Tuning an antibody Fv against a lipocalin-like protein

The target is a lipocalin-like domain-containing protein from Colwelliaceae, or possibly one domain of it. The binding site spans several strands, neighboring loops and a stretch near the C-terminus.

Target sequence: MFHREQLIGNWHRSEHLENENFSEYAQLFADGTFMFTFYTYNLDGSLIEEISELGDWGLVGDIHFTITKEAVENQQVYAADMEDEDNYQAYKIIKIDANEFSYQHLLSGESFTLSKVLPSANQN

Starting antibody Fv: VH: EVQLVQSGAEVKKPGESLKISCKGSGYLFNYFGIGWVRQMPGKGLEWMGDIFPFESEIYYSEKFKVQVTISADKSISTAYLQWSSLKASDTAMYYCARIGSPMLGQYDYWGQGTLVTVSS VL: DIVMTQTPLSLSVTPGQPASISCRSSQSLLDEFGRNSLHWYLQKPGQSPQLLIYEVSNRFEGVPDRFSGSGSGTDFTLKISRVEAEDVGVYYCMQAVQLPYTFGQGTKVEIK

The two are predicted to dock like this:
Amino acid sequence: MFHREQLIGNWHRSEHLENENFSEYAQLFADGTFMFTFYTYNLDGSLIEEISELGDWGLVGDIHFTITKEAVENQQVYAADMEDEDNYQAYKIIKIDANEFSYQHLLSGESFTLSKVLPSANQN
Amino acid sequence: EVQLVQSGAEVKKPGESLKISCKGSGYLFNYFGIGWVRQMPGKGLEWMGDIFPFESEIYYSEKFKVQVTISADKSISTAYLQWSSLKASDTAMYYCARIGSPMLGQYDYWGQGTLVTVSS
Amino acid sequence: DIVMTQTPLSLSVTPGQPASISCRSSQSLLDEFGRNSLHWYLQKPGQSPQLLIYEVSNRFEGVPDRFSGSGSGTDFTLKISRVEAEDVGVYYCMQAVQLPYTFGQGTKVEIK
């Protein structure tokens, strides 16, 4: 059985692609809101893109779900189209402990593993 | 547009308390950190500490940890820097700045500064 | 603590000429994710600092393309391809990799 308190915190994953590197920083807050920030880098380490999504998250049994309500790009906030089904996502939790959060996206079947982290400004 | 507006200049005597403010607007205040930076007269920039309002996490430079308190009131989008007992050596310009990215830690927008003068 | 050392501490430049400022860290700024959290700020006379370059080489919005940053690990450089009158002020590098975050001493740039 999974408890909501296990998901609260800051999580990170990265992925090396053919022509770029990808990083996700996921913040899940106790009040049921989230902020996900996605970073895309050239292979030389220079930043291509930084995009944030904000919205609501929850947990029902072993299903973690998110509802994206806003995006931030170039310091500007854009409201999400709440009729767009892509803004509603659900994931089956595979594993969660103090250091690891793994889940499978229900619609695509793709699995991801994130590590517990602190904000970059305070990482040691 | 993102703005950080700080409280006005202060003239104080040693031993007095002080609380200065930094109000953010034009962005989702709770989702971004705020840092405090000191600049002594004629000197460079010194990191004092960061607050992340939503996480309720506060990180201090050891130099300042016992001398100041950093706080925020999320309901009014305001961060604070306060002293319980000012010293003449606290005379400086104090800036607040927004942390623009959780992974990068850059100060992307800065307040106008608050000049604090402590003299007998 | 990571010490950030800037050179030169003062720079007098003829308008239209290039300028280069070095920032050296006492240890590598490369973080566990392959990034260098090294940022550059400009403080114009009588003003607050402003973000110029973040993460080594990324110009903040509104920053002219005559400003460029480069480097990795411990050695970083800010270049101004053609110095203009509005570029005068004090330039600071800053690391945001390890607490406490630290700034360089500053490089004062002025027009001669």

Binder residues are labelled HC (heavy chain) or LC (light chain), and all others belong to the target. Numbering is sequential along each chain. Every structure and binding change here is a computational prediction, not a measurement. Each variant is compared with the parent sequence, meaning the best design so far.

1. Suppose we introduce HC Phe54Leu and HC Met103Ile. What happens to binding? Result: Predicted binding decreases sharply, and the parent sequence stays. In the parent, HC Phe54 rests against target Phe29 and Asp31, while HC Met103 touches target His12, Tyr25 and Tyr39. The variant cannot be placed reliably on the target, so its contacts offer no explanation.

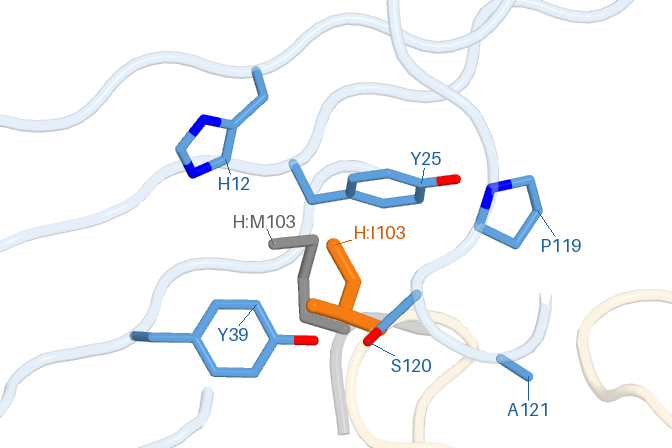
HC Met103Ile, overlaid on the parent's pose near target His12, Tyr25 and Tyr39, with the old side chain gray, the new one orange and target residues blue. Each close-up shows one of several predicted models, with close polar atoms joined by dashes; the discussion ignores those that don't recur across predictions.

2. Is HC Phe54Leu with LC Ser57Leu an improvement or a regression? Result: An improvement in predicted binding, and both swaps enter the parent sequence. HC Leu54 keeps target Phe29 but gives up Asp31. LC Leu57 reaches the target loop at Gly45 and Ser46, where serine made no lasting contact. That added packing may help, though neither swap is tested alone. Since HC Phe54Leu is acceptable here, HC Met103Ile is the likelier problem in variant 1.

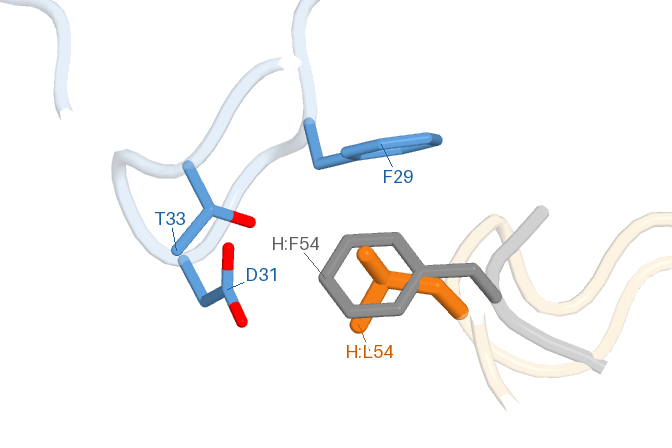
HC Phe54Leu beside target Phe29, Asp31 and Thr33.

3. Does LC Asn58Gly make this a weaker binder? Result: Yes, it is predicted to be much weaker, and the swap is dropped. LC Asn58 lies against target Leu47 and hydrogen-bonds to its backbone, whereas glycine has no side chain to do either. The bond from HC Ser101 to target Glu50 also disappears, suggesting that the asparagine steadies the wider interface.

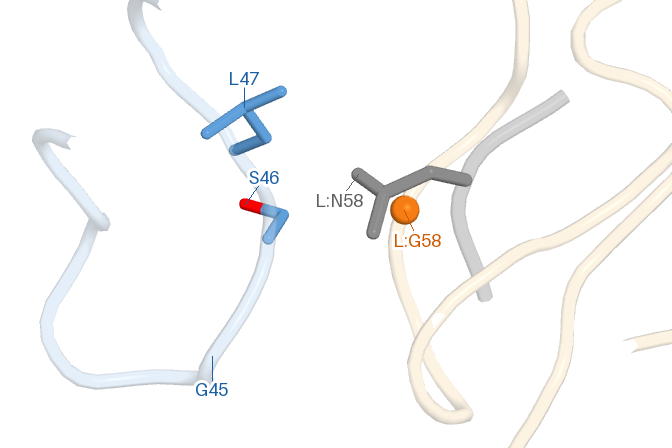
LC Asn58Gly beside target Gly45, Ser46 and Leu47.

4. What do HC Pro102Ile and LC Phe33Tyr do to the interaction? Result: They loosen the modelled interaction, so neither is kept. HC Pro102, in CDR-H3, sits against target Tyr25 and Gln27, but isoleucine meets Pro119 instead as the binder shifts. LC Tyr33 retains target His12 and loses Val117. HC Met103 and HC Leu104 both stop packing against target Tyr39, perhaps because the loop needs proline's rigid ring.

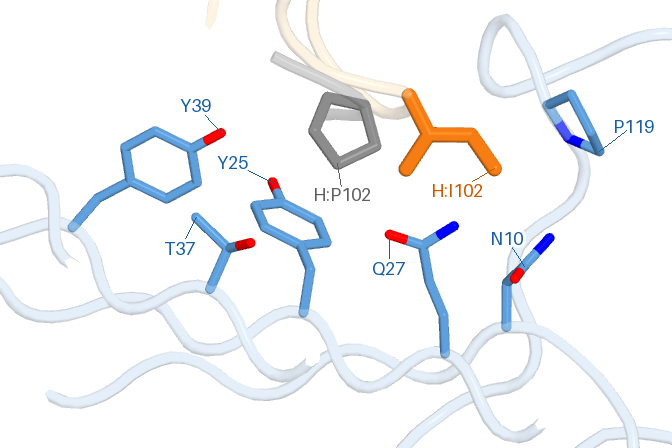
HC Pro102Ile among target Tyr25, Gln27, Tyr39 and Pro119.

5. What do HC Tyr31Leu and LC Leu99Lys do to affinity? Result: They reduce predicted affinity, and the parent sequence stands. In CDR-H1, HC Tyr31 covers target Phe29, Met35 and Leu54; leucine reaches only the last, and the pose moves. LC position 99 merely grazes the target before and after, so poorer coverage of the hydrophobic patch is the more plausible cause.

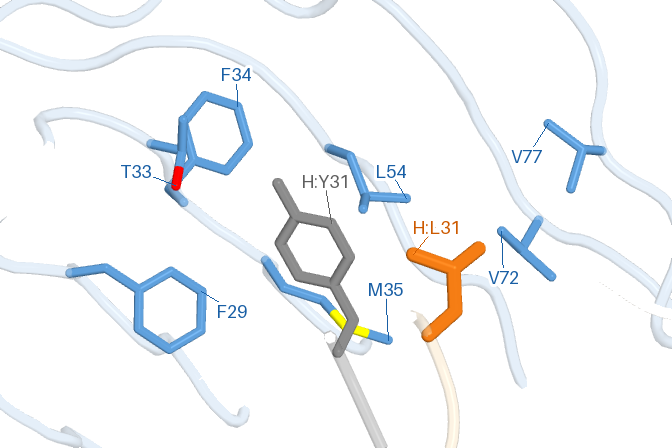
HC Tyr31Leu facing target Phe29, Met35 and Leu54.

6. What happens when the binder carries LC Asp31Asn? Result: Binding is predicted to improve greatly, and the swap joins the parent sequence. Neither side chain at this CDR-L1 position touches the target consistently, so contacts do not explain the gain. Removing a negative charge might ease repulsion from this acidic target, or it might alter the loop's preferred shape.

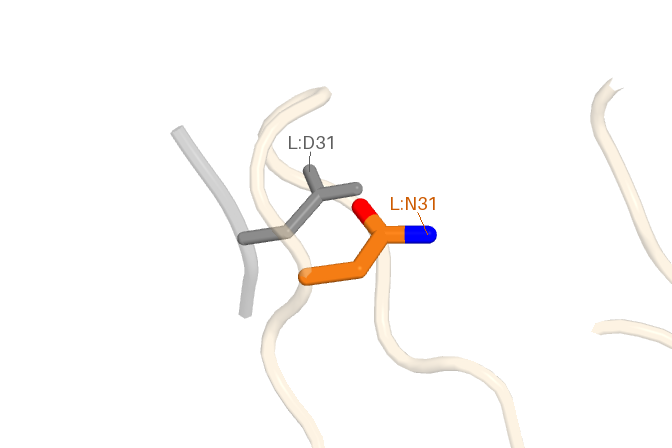
LC Asp31Asn, with no target residue near enough to be drawn.

7. If we introduce HC Pro102Asn, what happens to binding? Result: Computed binding decreases steeply, so proline stays. Asparagine keeps target Tyr25 but trades Gln27 for Tyr39, and the binder shifts. Hydrogen bonds from HC Arg98 to target Gln75 and from the HC Met103 backbone to target Tyr39 are lost. This single swap supports the idea that proline holds CDR-H3 in shape.

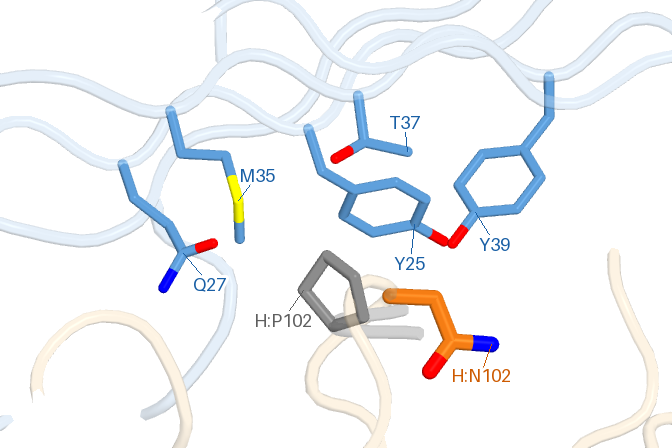
HC Pro102Asn near target Tyr25, Gln27 and Tyr39.

8. Is HC Met103Ile with LC Glu32Gln an improvement or a regression? Result: A large predicted regression, and both are discarded. HC Met103 stretches across target Ser23, Tyr25, Tyr39 and Tyr41. Isoleucine retains only Tyr25 and Tyr39, without the backbone hydrogen bond. LC Gln32 gains a bond to the backbone of target Leu118, which evidently does not compensate. As in variant 1, a shorter, branched side chain seems a poor substitute for methionine.

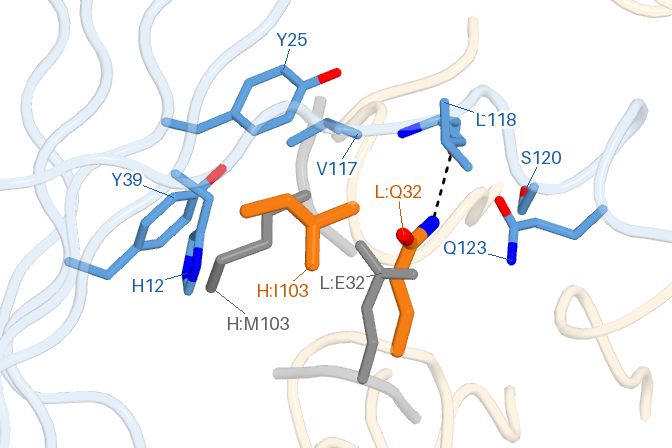
HC Met103Ile and LC Glu32Gln with target Tyr25, Tyr39, Val117 and Leu118.

9. Do HC Pro102His and LC Leu99Phe make the binder weaker? Result: Yes, far weaker by prediction, and the parent sequence remains. Histidine preserves contact with target Tyr25 and Gln27 and even hydrogen-bonds to the latter, while LC position 99 moves from target Ser120 to Asn122. However, HC Glu55 loses its bond to target Asn10, and HC Tyr59 leaves target Pro119. A local gain can come with losses elsewhere.

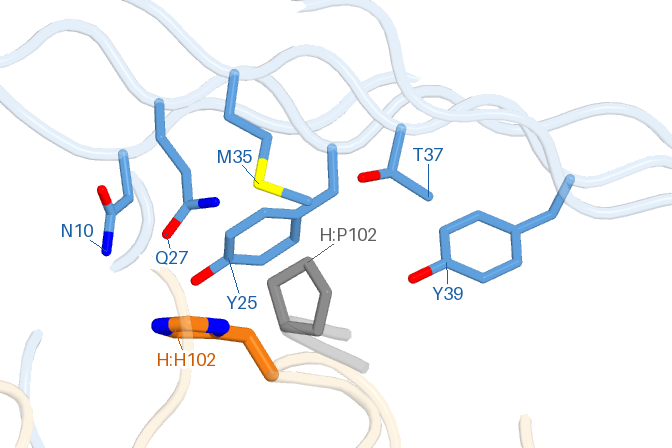
HC Pro102His near target Asn10, Tyr25 and Gln27.

10. What do HC Asp108Asn and LC Leu57Asn do to the interaction? Result: They loosen it considerably in the model and are not kept. LC Leu57 leans on target Ser46, whereas polar asparagine only skims that loop. HC position 108 loses a faint contact with target Gln75, and LC Arg35 loses its hydrogen bond to target Tyr41. Either swap could be responsible.

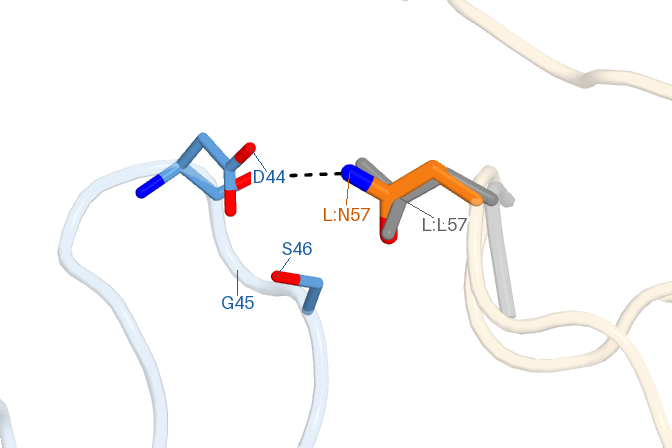
LC Leu57Asn beside target Asp44, Gly45 and Ser46.

11. What does HC Tyr59Leu do to affinity? Result: It leaves predicted affinity about the same, and the parent sequence is retained. This CDR-H2 position exchanges contact with target Pro119 for neighboring Ser120, so the aromatic ring appears dispensable.

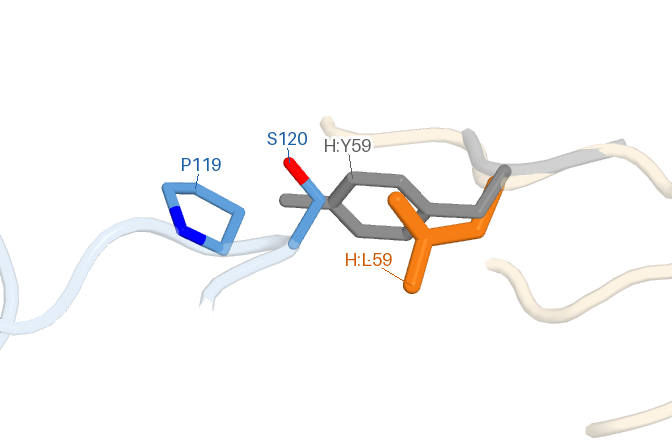
HC Tyr59Leu next to target Pro119 and Ser120.

12. What happens when the binder carries LC Asn58Trp and LC Gln98Tyr? Result: Binding is expected to deteriorate badly, and neither swap is kept. In the parent, LC Asn58 touches target Ser46 and bonds to the Leu47 backbone, while LC Gln98 just brushes target Asn124. The variant yields no trustworthy pose. Bulky tryptophan may not fit the asparagine's site, but that remains an inference.

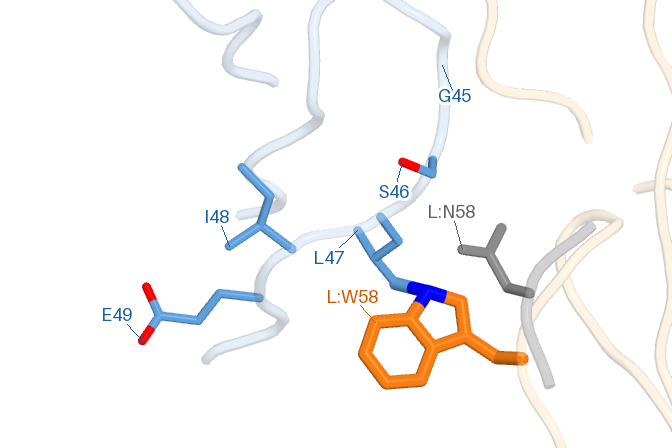
LC Asn58Trp by target Ser46, Leu47 and Ile48.

13. Suppose we introduce HC Tyr59Ile. What happens to binding? Result: Predicted binding stays roughly put, as does the parent sequence. Tyrosine's packing against target Pro119 gives way to glancing contact with Pro119 and Ser120. Together with variant 11, this suggests that the contact contributes little.

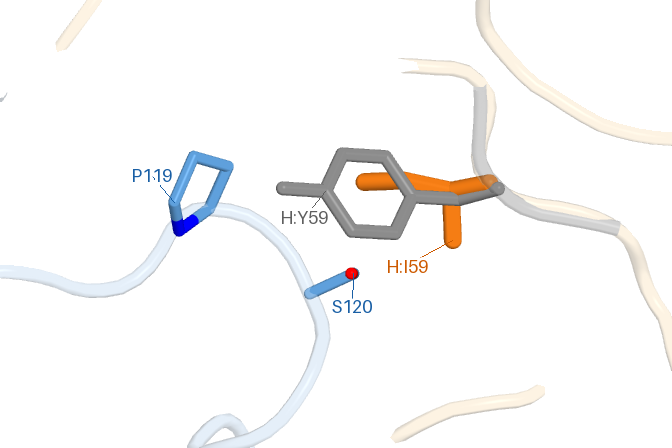
HC Tyr59Ile next to target Pro119 and Ser120.

14. Is LC Leu99Tyr an improvement or a regression? Result: Neither; it is predicted to perform on par and is not adopted. Leucine in CDR-L3 rests on target Ser120, while tyrosine only grazes Gln123. Tolerance of an aromatic ring here points toward HC Pro102His as the main liability in variant 9.

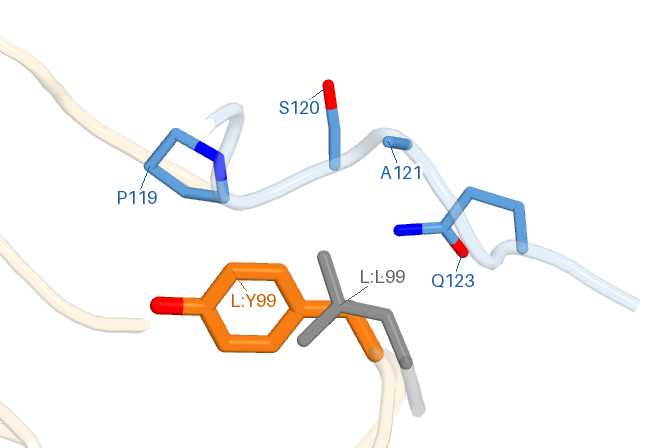
LC Leu99Tyr near target Ser120, Ala121 and Gln123.

15. Do HC Tyr31Pro and LC Phe33Ser make this a weaker binder? Result: Yes, a much weaker one in the model, so both are dropped. HC Pro31 keeps target Phe29 and Met35 but misses Leu54. LC Phe33 spans target His12, Tyr25 and Val117, whereas serine scarcely reaches His12. HC Met103 also loses its hold on target Tyr39. Removing both aromatic rings probably sacrifices too much packing.

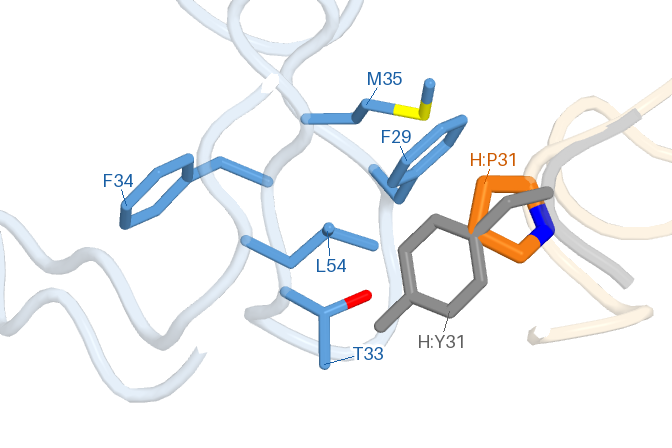
HC Tyr31Pro facing target Phe29, Met35 and Leu54.

16. What does HC Tyr31Phe do to the interaction? Result: Nothing notable; the predicted interaction holds, and the parent sequence is unchanged. Like tyrosine, phenylalanine covers target Phe29, Met35 and Leu54, and it also touches Thr33. The ring thus seems to matter more than the hydroxyl.

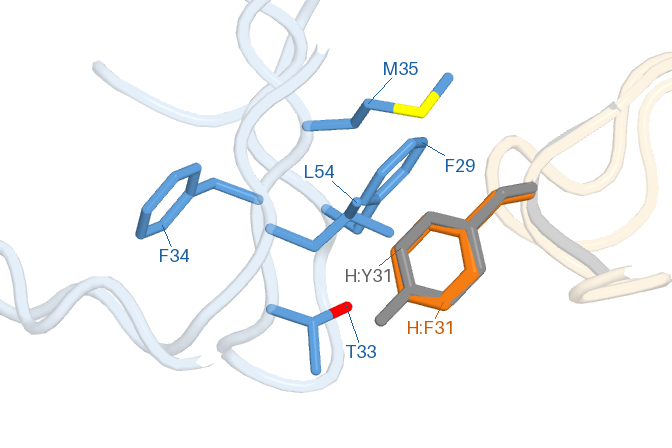
HC Tyr31Phe facing target Phe29, Thr33, Met35 and Leu54.

17. What do HC Pro102Ile and HC Met103Asn do to affinity? Result: They reduce computed affinity and are not carried forward. HC Ile102 keeps target Tyr25 but loses Gln27. HC Asn103 abandons methionine's contacts with target Ser23, Tyr25, Tyr39 and Tyr41, bonding instead to the backbone of Leu118 and Ser120. These polar contacts apparently cannot replace the lost packing.

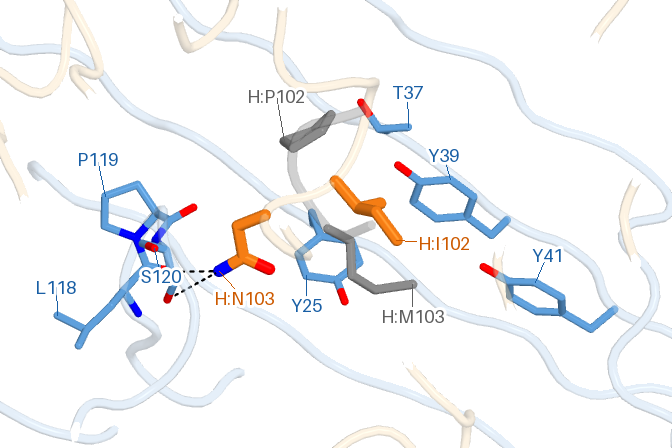
HC Pro102Ile and HC Met103Asn among target Tyr25, Tyr39, Leu118 and Ser120.

The best design overall is variant 6, which carries HC Phe54Leu, LC Ser57Leu and LC Asp31Asn. It is predicted to bind far better than the start, and its interface is modelled with confidence.

Final sequence: VH: EVQLVQSGAEVKKPGESLKISCKGSGYLFNYFGIGWVRQMPGKGLEWMGDIFPLESEIYYSEKFKVQVTISADKSISTAYLQWSSLKASDTAMYYCARIGSPMLGQYDYWGQGTLVTVSS VL: DIVMTQTPLSLSVTPGQPASISCRSSQSLLNEFGRNSLHWYLQKPGQSPQLLIYEVLNRFEGVPDRFSGSGSGTDFTLKISRVEAEDVGVYYCMQAVQLPYTFGQGTKVEIK

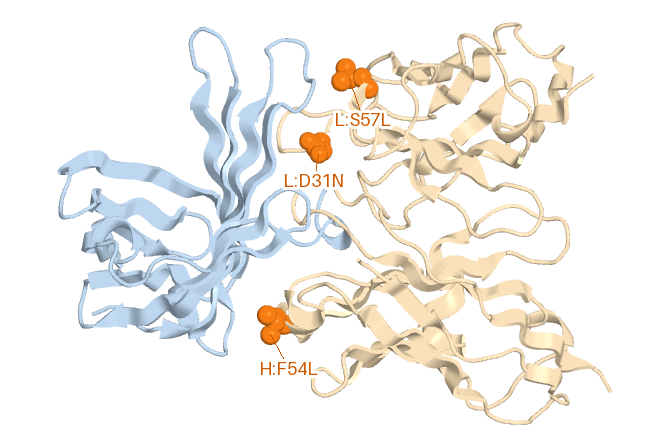
The whole final complex, with the target pale blue, the binder pale orange and side chains that differ from the start as orange spheres.

What does this target want from a binder? At its tyrosine-rich strands, the predictions favor rigid proline at HC 102 and long, flexible methionine at HC 103, flanked by hydrogen bonds from HC Arg98 and HC Ser101. They favor tyrosine or phenylalanine at HC 31 over target Phe29, Met35 and Leu54, and probably phenylalanine at LC 33. At the target loop around Ser46 and Leu47, they favor hydrogen-bonding asparagine at LC 58 and, on evidence from paired swaps, leucine at LC 57. Neutral asparagine is preferred to aspartate at LC 31, although variants that neutralize other acids alongside a second swap fare poorly.

HC 59 and LC 99 tolerate some variation. The predictions argue against replacing the CDR-H3 proline and methionine, shrinking the aromatic side chains at HC 31 and LC 33, or giving up the LC Asn58 hydrogen bond.